The target was a DUF192 domain-containing protein from Cyanobacteriota, and the binder was a 118-residue nanobody (VHH).

Target sequence: MLSALVLGAGCGPTPSTTEPPATTDNAPSTPTATETPMADPRGQQLAVTAVTTLGGEEIFLEVAATPQQQALGLMYRDALPSDRGMLFPMGRSRPVSFWMKNVPVALDMVFVHQGQIVGLIEAPPCTADPCPTYGPGSQLVDQVIELRAGRAAELGLAVGDEVVIREVGE

Starting nanobody: EVQLVESGGGVVQPGRSLRLSCAASGFTLIYFVMHWVRQAPGKGLEWIGNIDFDGDKKYNPSLKSLVTISRDDSTNTLYLQMNSLRAEDTAIYYCARADTRSPIPVYWGKGTLVTVSS

Co-folded model of the target and the binder:
């Protein structure tokens, strides 16, 4: 009887019915021949036209230059790579508060004014309306950088740190 | 440039209905939270309601039974339907666009005057 369960011994049913989770579905972030798309088609892919050094590491920035691009931001997008972010130039300096509507992953928000960090906030996905907003209160902001959640801490960023943003291109 | 132009105001008798329009240019309306706000003579601003990206609408609870917000994406136009108008609905009515990534209104039209009078 037990021998029929030997299965564990050599055979068949490794109790690892878990092998199915080898599940190519679990690695949809990899460009594979699977049917899982890399990106939700509702999301936008913007040109990387800026770069900054944060915590000694280069971060390449997709730039949301138009009001439409800024409104859509990282909606419907998977987590950013560690060397990527999105830059939101705000035009004139003003108080800024960003929500997480339709953003499926947590983000780190880096609020910048005149080349210095004035706020650092990790914002969770919004799961129910109304979506809260996140910002450094009444402090003026002229740029916002969004990174993968946890990235600001990994880079050792702090309020008051300098931020220099450079255009990409020779 | 962002422009918001309200229209459809005027003098109307109590009990009647009125639809206000807000023509938007310089941006695509569906990517922003859009608000209706009014200001009665001698009073502060009163929020009427908004419509968001998904077309979800929220209203001031005191006005919810009297107003309906809608939009026409093909003409980039926001609407406010008001029913059973009363003298206290006399106000300047504004549409407003929220800031990017925010429900907070930052761009305002010039307003349209609605006068409810017999």
């Amino acid at each position: 009887m037990l021998s029929a369960l030997v299965l564990g011994a050599g055979c068949g049913p490794t109790p690892s019915t878990t092998e199915p989770p080898a599940t190519t579905d679990n690695a949809p972030s990899t460009p594979t021949a699977t049917e899982t798309p890399m990106a939700d088609p509702r999301g936008q892919q913007l040109a990387v036209t800026a770069v900054t050094t944060l915590g000694g590491e280069e971060i390449f920035l997709e730039v949301a230059a138009t009001p439409q691009q800024q409104a859509l931001g990282l909606m419907y997008r998977d987590a950013l790579p560690s060397d990527r972010g999105m830059l939101f130039p705000m035009g004139r300096s003003r108080p800024v508060s960003f929500w997480m509507k339709n953003v499926p992953v947590a983000l780190d928000m880096v609020f910048v004014h005149q080349g210095q960090i004035v706020g650092l906030i990790e914002a969770p996905p919004c799961t129910a309306d109304p979506c809260p907003t996140y910002g450094p209160g009444s402090q003026l902001v002229d740029q916002v950088i969004e990174l993968r959640a946890g990235r600001a801490a990994e880079l050792g960023l702090a309020v008051g740190d300098e931020v220099v943003i450079r255009e990409v291109g020779e | 440039e962002v422009q918001l132009v309200e229209s459809g105001g005027g003098v109307v008798q109590p009990g009647r209905s009125l639809r206000l329009s807000c023509a938007a240019s310089g941006f695509t309306l569906i990517y922003f939270v859009m608000h209706w706000v009014r200001q009665a003579p001698g009073k502060g601003l009163e929020w009427i309601g908004n419509i968001d990206f998904d077309g979800d609408k929220k209203y001031n609870p005191s006005l919810k039974s009297l107003v309906t917000i809608s939009r026409d994406d093909s003409t980039n136009t926001l609407y406010l339907q008001m029913n059973s108008l009363r003298a206290e609905d006399t106000a300047i009515y504004y549409c407003a666009r929220a800031d990017t990534r925010s429900p907070i209104p930052v761009y305002w039209g010039k307003g349209t005057l609605v006068t409810v009078s017999s």

The site on the target combined a helical stretch from Pro67 to Leu72, strand residues including Phe88 and Glu146, and loops bearing aromatic residues (Phe98, Trp99) and charged ones (Arg94, Lys101, Asp129). Numbering is sequential along each chain and follows no antibody scheme.

Each candidate was built on and compared with the template, the best design at that point. All structures and outcomes were computed predictions, with none measured in the laboratory.

## Candidate 1: p.Arg101Asn

The change p.Arg101Asn, in CDR3, gave a poorer predicted binder. Arginine had rested against target Gln70 and Phe98, hydrogen-bonded to the Trp99 backbone and formed a salt bridge with Glu146. Asparagine kept the Phe98 contact and the main-chain pairing with Trp99, but lost the salt bridge and the additional bond to Trp99. New hydrogen bonds to the target backbone, from Asn101 and neighbouring Ser102, apparently did not compensate.

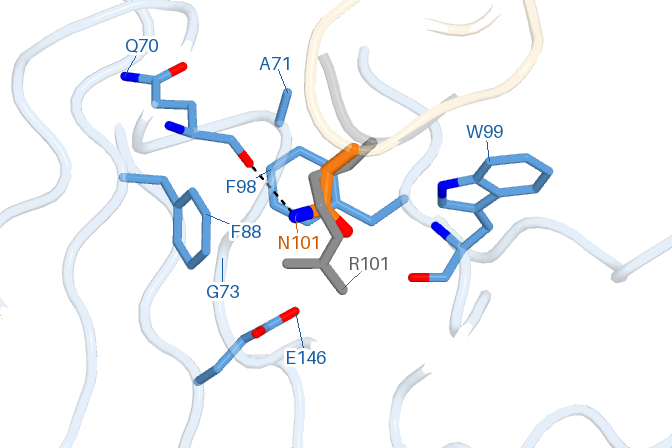
The p.Arg101Asn change, with the old side chain gray, the new one orange and target residues, including Gln70, Phe98, Trp99 and Glu146, blue. In every panel, a dashed line is a polar contact in that particular model; a bond that most other predictions lack is treated as absent in the text.

## Candidate 2: p.Arg101Gly

With p.Arg101Gly, the nanobody was a far poorer predicted binder and could not be placed reliably on the target. Glycine offered no side chain for packing or charge pairing, and may also have loosened CDR3.

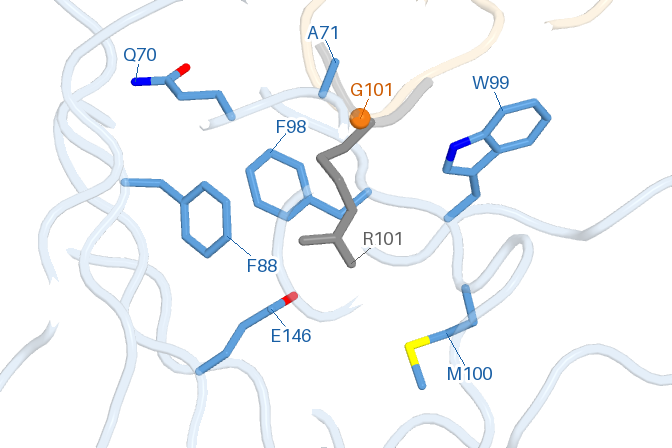
The p.Arg101Gly variant laid onto the template's pose, beside target Gln70, Phe98 and Glu146.

## Candidate 3: p.Val33Ile and p.Arg97Ala

Combining p.Val33Ile in CDR1 with p.Arg97Ala in CDR3 produced a much poorer predicted binder. Val33 had leaned on target Trp99, whereas binder Arg97 had no consistent partner on the target. No dependable complex emerged, so the effects of enlarging one residue and truncating the other could not be separated.

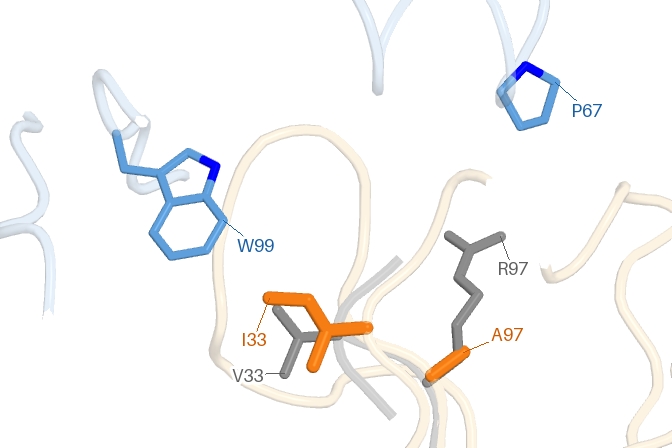
The p.Val33Ile and p.Arg97Ala changes, with target Pro67 and Trp99.

## Candidate 4: p.Tyr31Asn and p.Pro103Thr

A poorer predicted binder resulted from p.Tyr31Asn in CDR1 together with p.Pro103Thr in CDR3. Asn31 still touched target Gln68, while Thr103 kept proline's contact with target Trp99 but lost the one with Thr133. The missing aromatic ring or the loss of proline's rigidity could have mattered, but neither change was tested alone.

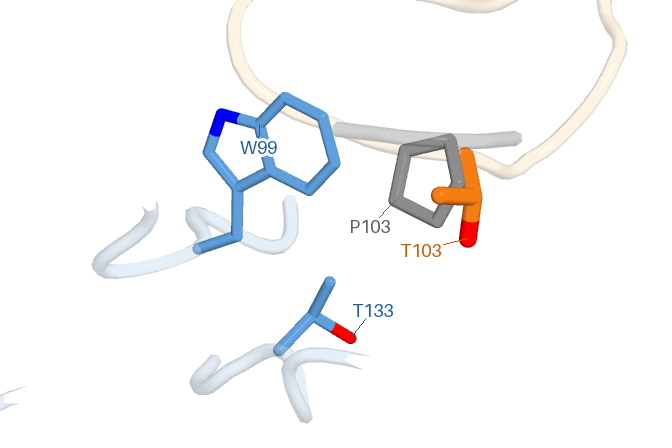
The p.Pro103Thr change, with target Trp99 and Thr133.

## Candidate 5: p.Val33Tyr

The p.Val33Tyr candidate was a far poorer predicted binder, with no trustworthy binding geometry. Valine had fitted against target Trp99, and that space was probably too tight for a tyrosine ring.

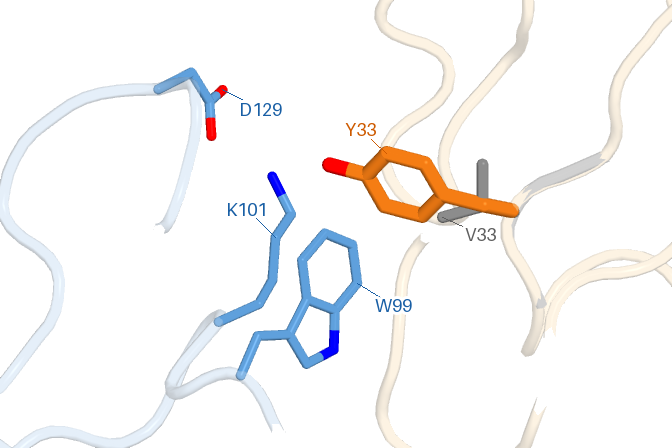
The p.Val33Tyr variant laid onto the template's pose, with target Trp99, Lys101 and Asp129.

## Candidate 6: p.Asp52Asn

In CDR2, p.Asp52Asn made a better predicted binder, which became the template. Aspartate had formed a salt bridge with target Lys101 but also lay near the negative Asp129. Neutral asparagine gave up both interactions and settled against target Trp99. Elsewhere, binder Tyr31 gained contact with target Pro67 and a hydrogen bond to Gln68, and binder Thr100 bonded to target Gln70. Reduced repulsion and the added contacts plausibly outweighed the lost bridge.

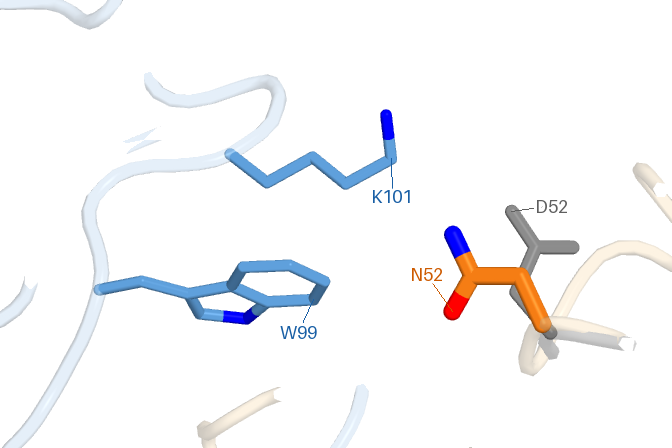
The p.Asp52Asn change, with the old binder laid onto the new pose beside target Trp99 and Lys101.

## Candidate 7: p.Tyr31Asn and p.Lys58Tyr

Pairing p.Tyr31Asn with the CDR2 change p.Lys58Tyr yielded a poorer predicted binder. Asn31 touched target Gln68 and Ala71 but lacked tyrosine's hydrogen bond and Pro67 contact. Tyr58 reached target Gly10 and replaced lysine's salt bridge to Asp129 with a hydrogen bond. The nanobody shifted, and its Asp54 gained a salt bridge with target Lys101. Either change could have caused the decline.

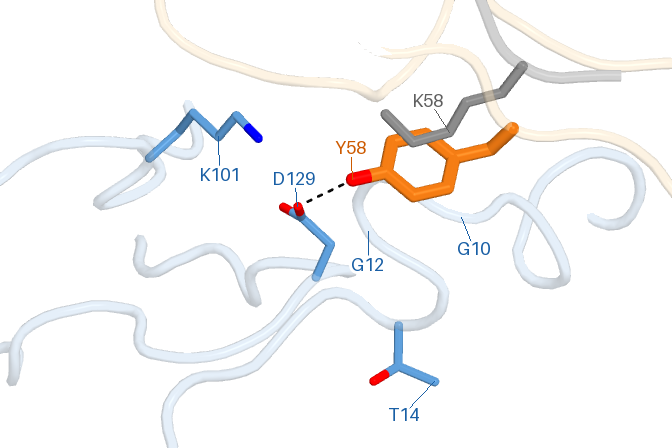
The p.Lys58Tyr change, with target Gly10, Lys101 and Asp129.

## Candidate 8: p.Lys58Gln and p.Pro105Phe

Together, p.Lys58Gln and p.Pro105Phe left a much poorer predicted binder, whose position on the target was uncertain. Glutamine removed the charge that had paired with target Asp129. Pro105 had made no lasting target contact but may have shaped CDR3, so both changes remained suspect.

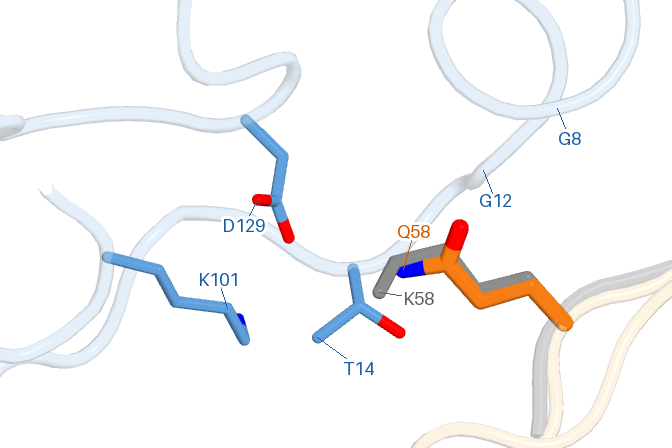
The p.Lys58Gln change laid onto the template's pose, with target Lys101 and Asp129.

## Candidate 9: p.Asn52Glu

The change p.Asn52Glu gave a better predicted binder and was carried forward. Glutamate retained the packing against target Trp99 and restored the salt bridge with Lys101. The pose shifted, and binder Phe53 gained contact with target Leu72. Being one methylene longer than aspartate, glutamate seemed able to combine interactions that the two shorter residues had supplied only separately.

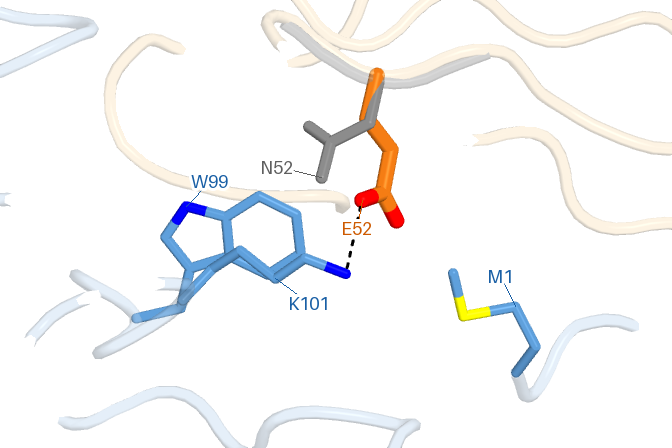
The p.Asn52Glu change, with the old binder laid onto the new pose beside target Trp99 and Lys101.

## Candidate 10: p.Tyr31Ile

Introducing p.Tyr31Ile made the nanobody a far poorer predicted binder. Isoleucine lay against target Gln68 and Ala71, without the Pro67 contact or the hydrogen bond to Gln68. As the binder moved, its Asp54 lost a hydrogen bond to target Asn102. These losses apparently counted for more than the new contacts that binder Phe32 and Thr100 made with the target helix.

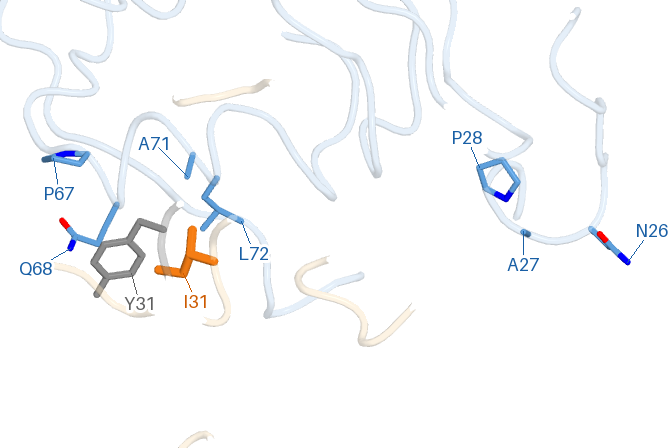
The p.Tyr31Ile change, with target Pro67, Gln68, Ala71 and Leu72.

## Candidate 11: p.Arg101Asp

The charge reversal p.Arg101Asp produced a much poorer predicted binder, for which no reliable complex was obtained. In the template, arginine lay against target Gln70, Phe88 and Phe98 while pairing with Glu146. Aspartate was presumably too short for that packing, and carried the same charge as Glu146.

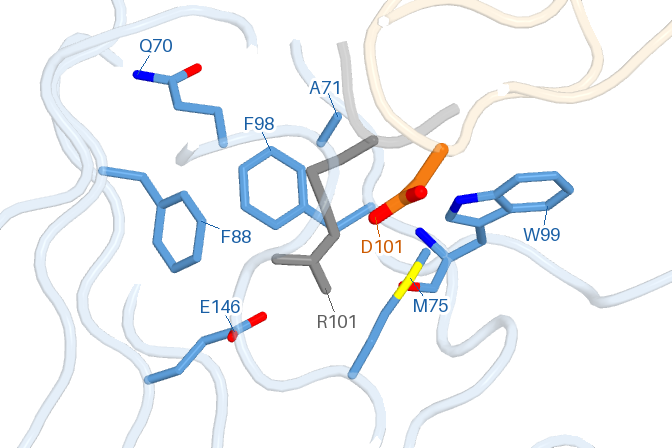
The p.Arg101Asp variant laid onto the template's pose, with target Phe88, Phe98 and Glu146.

## Candidate 12: p.Arg101Gly

On the Glu52 template, p.Arg101Gly again gave a far poorer predicted binder with no well-defined placement. The revised CDR2 evidently could not make up for arginine's contacts with the target's aromatic rings and Glu146.

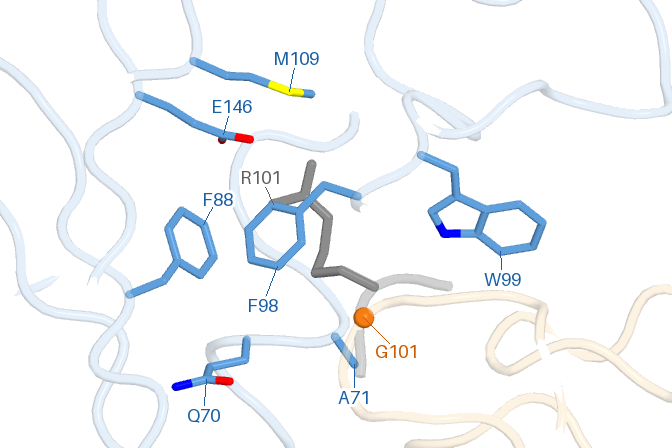
The p.Arg101Gly variant laid onto the template's pose, with target Phe88, Phe98, Trp99 and Glu146.

## Candidate 13: p.Phe32Tyr and p.Asp56Thr

With p.Phe32Tyr in CDR1 and p.Asp56Thr in CDR2, the candidate was a better predicted binder, and both changes entered the template. Tyr32 met target Pro67 as phenylalanine had. Asp56 had formed a salt bridge with target Lys101 while sitting near the like-charged Asp129, whereas threonine only grazed Lys101. Relief of that repulsion was a possible explanation, but the pose also shifted and neither change could be credited alone.

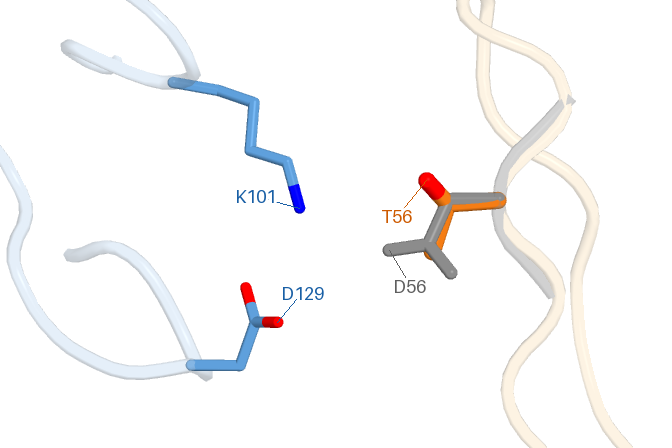
The p.Asp56Thr change, with target Lys101 and Asp129.

## Candidate 14: p.Arg101Gly

Applied to this template, p.Arg101Gly once more resulted in a far poorer predicted binder that could not be positioned with confidence. The same outcome in three backgrounds suggested that arginine's packing and its salt bridge to target Glu146 anchored the interface.

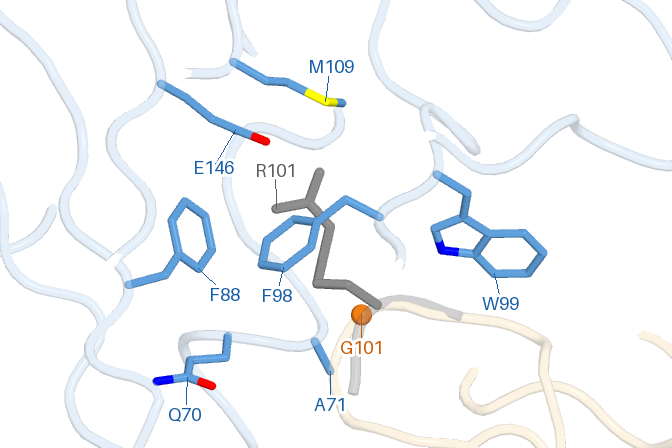
The p.Arg101Gly change, with target Gln70, Phe88, Phe98 and Glu146.

## Candidate 15: p.Tyr31His

The p.Tyr31His candidate was a poorer predicted binder. Histidine preserved the packing against target Pro67 and Gln68 but not the hydrogen bond to Gln68. Alongside the larger decline with isoleucine, this suggested that both tyrosine's ring and its hydrogen bond contributed.

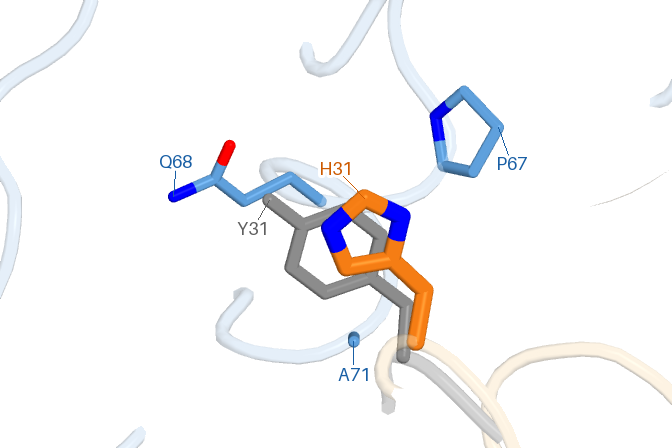
The p.Tyr31His change, with target Pro67, Gln68 and Ala71.

## Candidate 16: p.Thr100Phe

In CDR3, p.Thr100Phe led to a poorer predicted binder. Threonine had only brushed the target, whereas phenylalanine pressed against its Pro67, Gln70 and Ala71. However, the pose shifted, with binder Tyr32 losing target Pro67 and binder Arg101 losing target Gln70. The ring appeared to gain its contacts at its neighbours' expense.

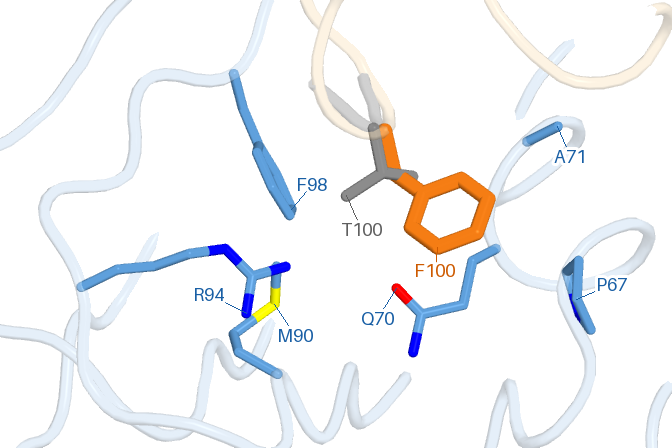
The p.Thr100Phe change, with target Pro67, Gln70 and Ala71.

## Candidate 17: p.Arg101Trp

A far poorer predicted binder came from p.Arg101Trp, and its binding mode was unresolved. Although target Phe88 and Phe98 offered aromatic surroundings, tryptophan could not form the salt bridge with Glu146, and its rigid rings probably fitted less well than arginine's slender chain.

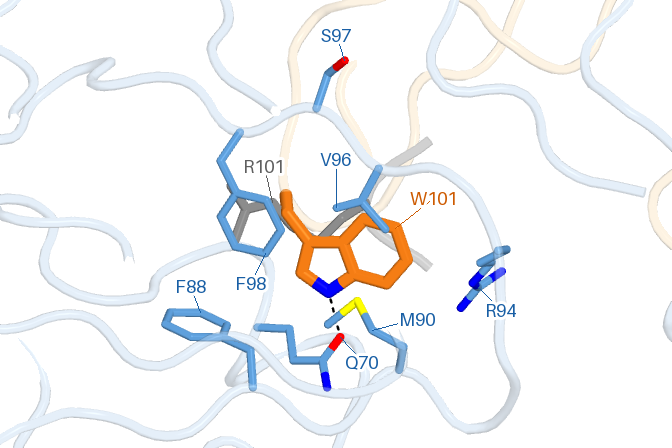
The p.Arg101Trp change, with target Gln70, Phe88, Met90 and Phe98.

## Candidate 18: p.Lys58Val

The change p.Lys58Val gave a poorer predicted binder. Lysine had packed against target Asp129 and formed a salt bridge with it, while valine made no persistent target contact. That pairing seemed worth more than escaping the like charge of target Lys101, even though binder Thr100 gained a hydrogen bond to target Gln70.

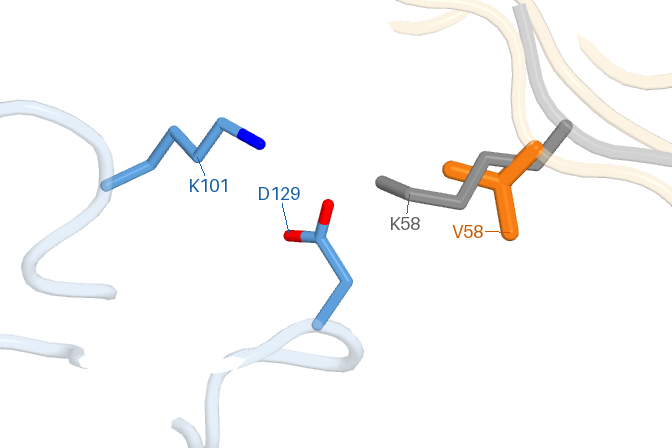
The p.Lys58Val change, with target Lys101 and Asp129.

## The final design and the target's preferences

Candidate 13 ranked highest. It differed from the start by p.Phe32Tyr, p.Asp52Glu and p.Asp56Thr, and was a far better predicted binder, with a confidently modelled interface.

Final nanobody: EVQLVESGGGVVQPGRSLRLSCAASGFTLIYYVMHWVRQAPGKGLEWIGNIEFDGTKKYNPSLKSLVTISRDDSTNTLYLQMNSLRAEDTAIYYCARADTRSPIPVYWGKGTLVTVSS

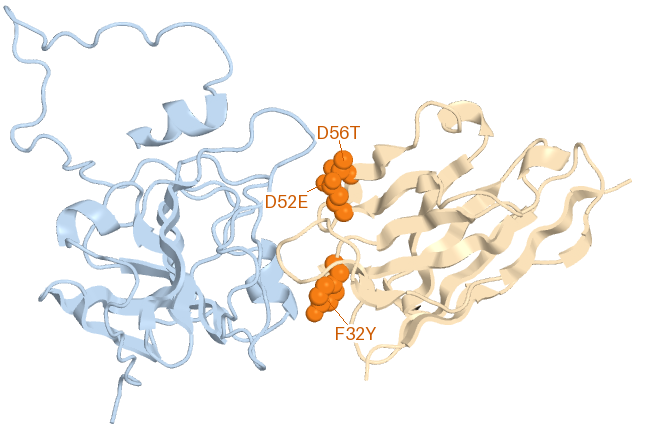
The whole final complex, with the target pale blue, the binder pale orange and side chains that differ from the start as orange spheres.

Above all, the predictions favored arginine at binder position 101, lying against target Phe88 and Phe98, bonding to the Trp99 backbone and pairing with Glu146. They also favored tyrosine at binder position 31, to pack against and hydrogen-bond to the target helix. Target Trp99 was best served by the binder's compact Val33 and by Glu52, which also reached target Lys101, while lysine at binder position 58 complemented target Asp129.

Other modelled contacts were never tested individually: binder Tyr32 and Phe53 on the helix, and binder Asp54, Asp99 and Pro103 with target Asn102, Arg94 and Trp99, respectively. Neutral Thr56 was favored in combination with Tyr32.

For the binder, the predictions argued against replacing Arg101 or Tyr31, removing the positive charge at 58, placing large rings at 33 or 100 and, more tentatively, putting short acidic side chains near target Asp129.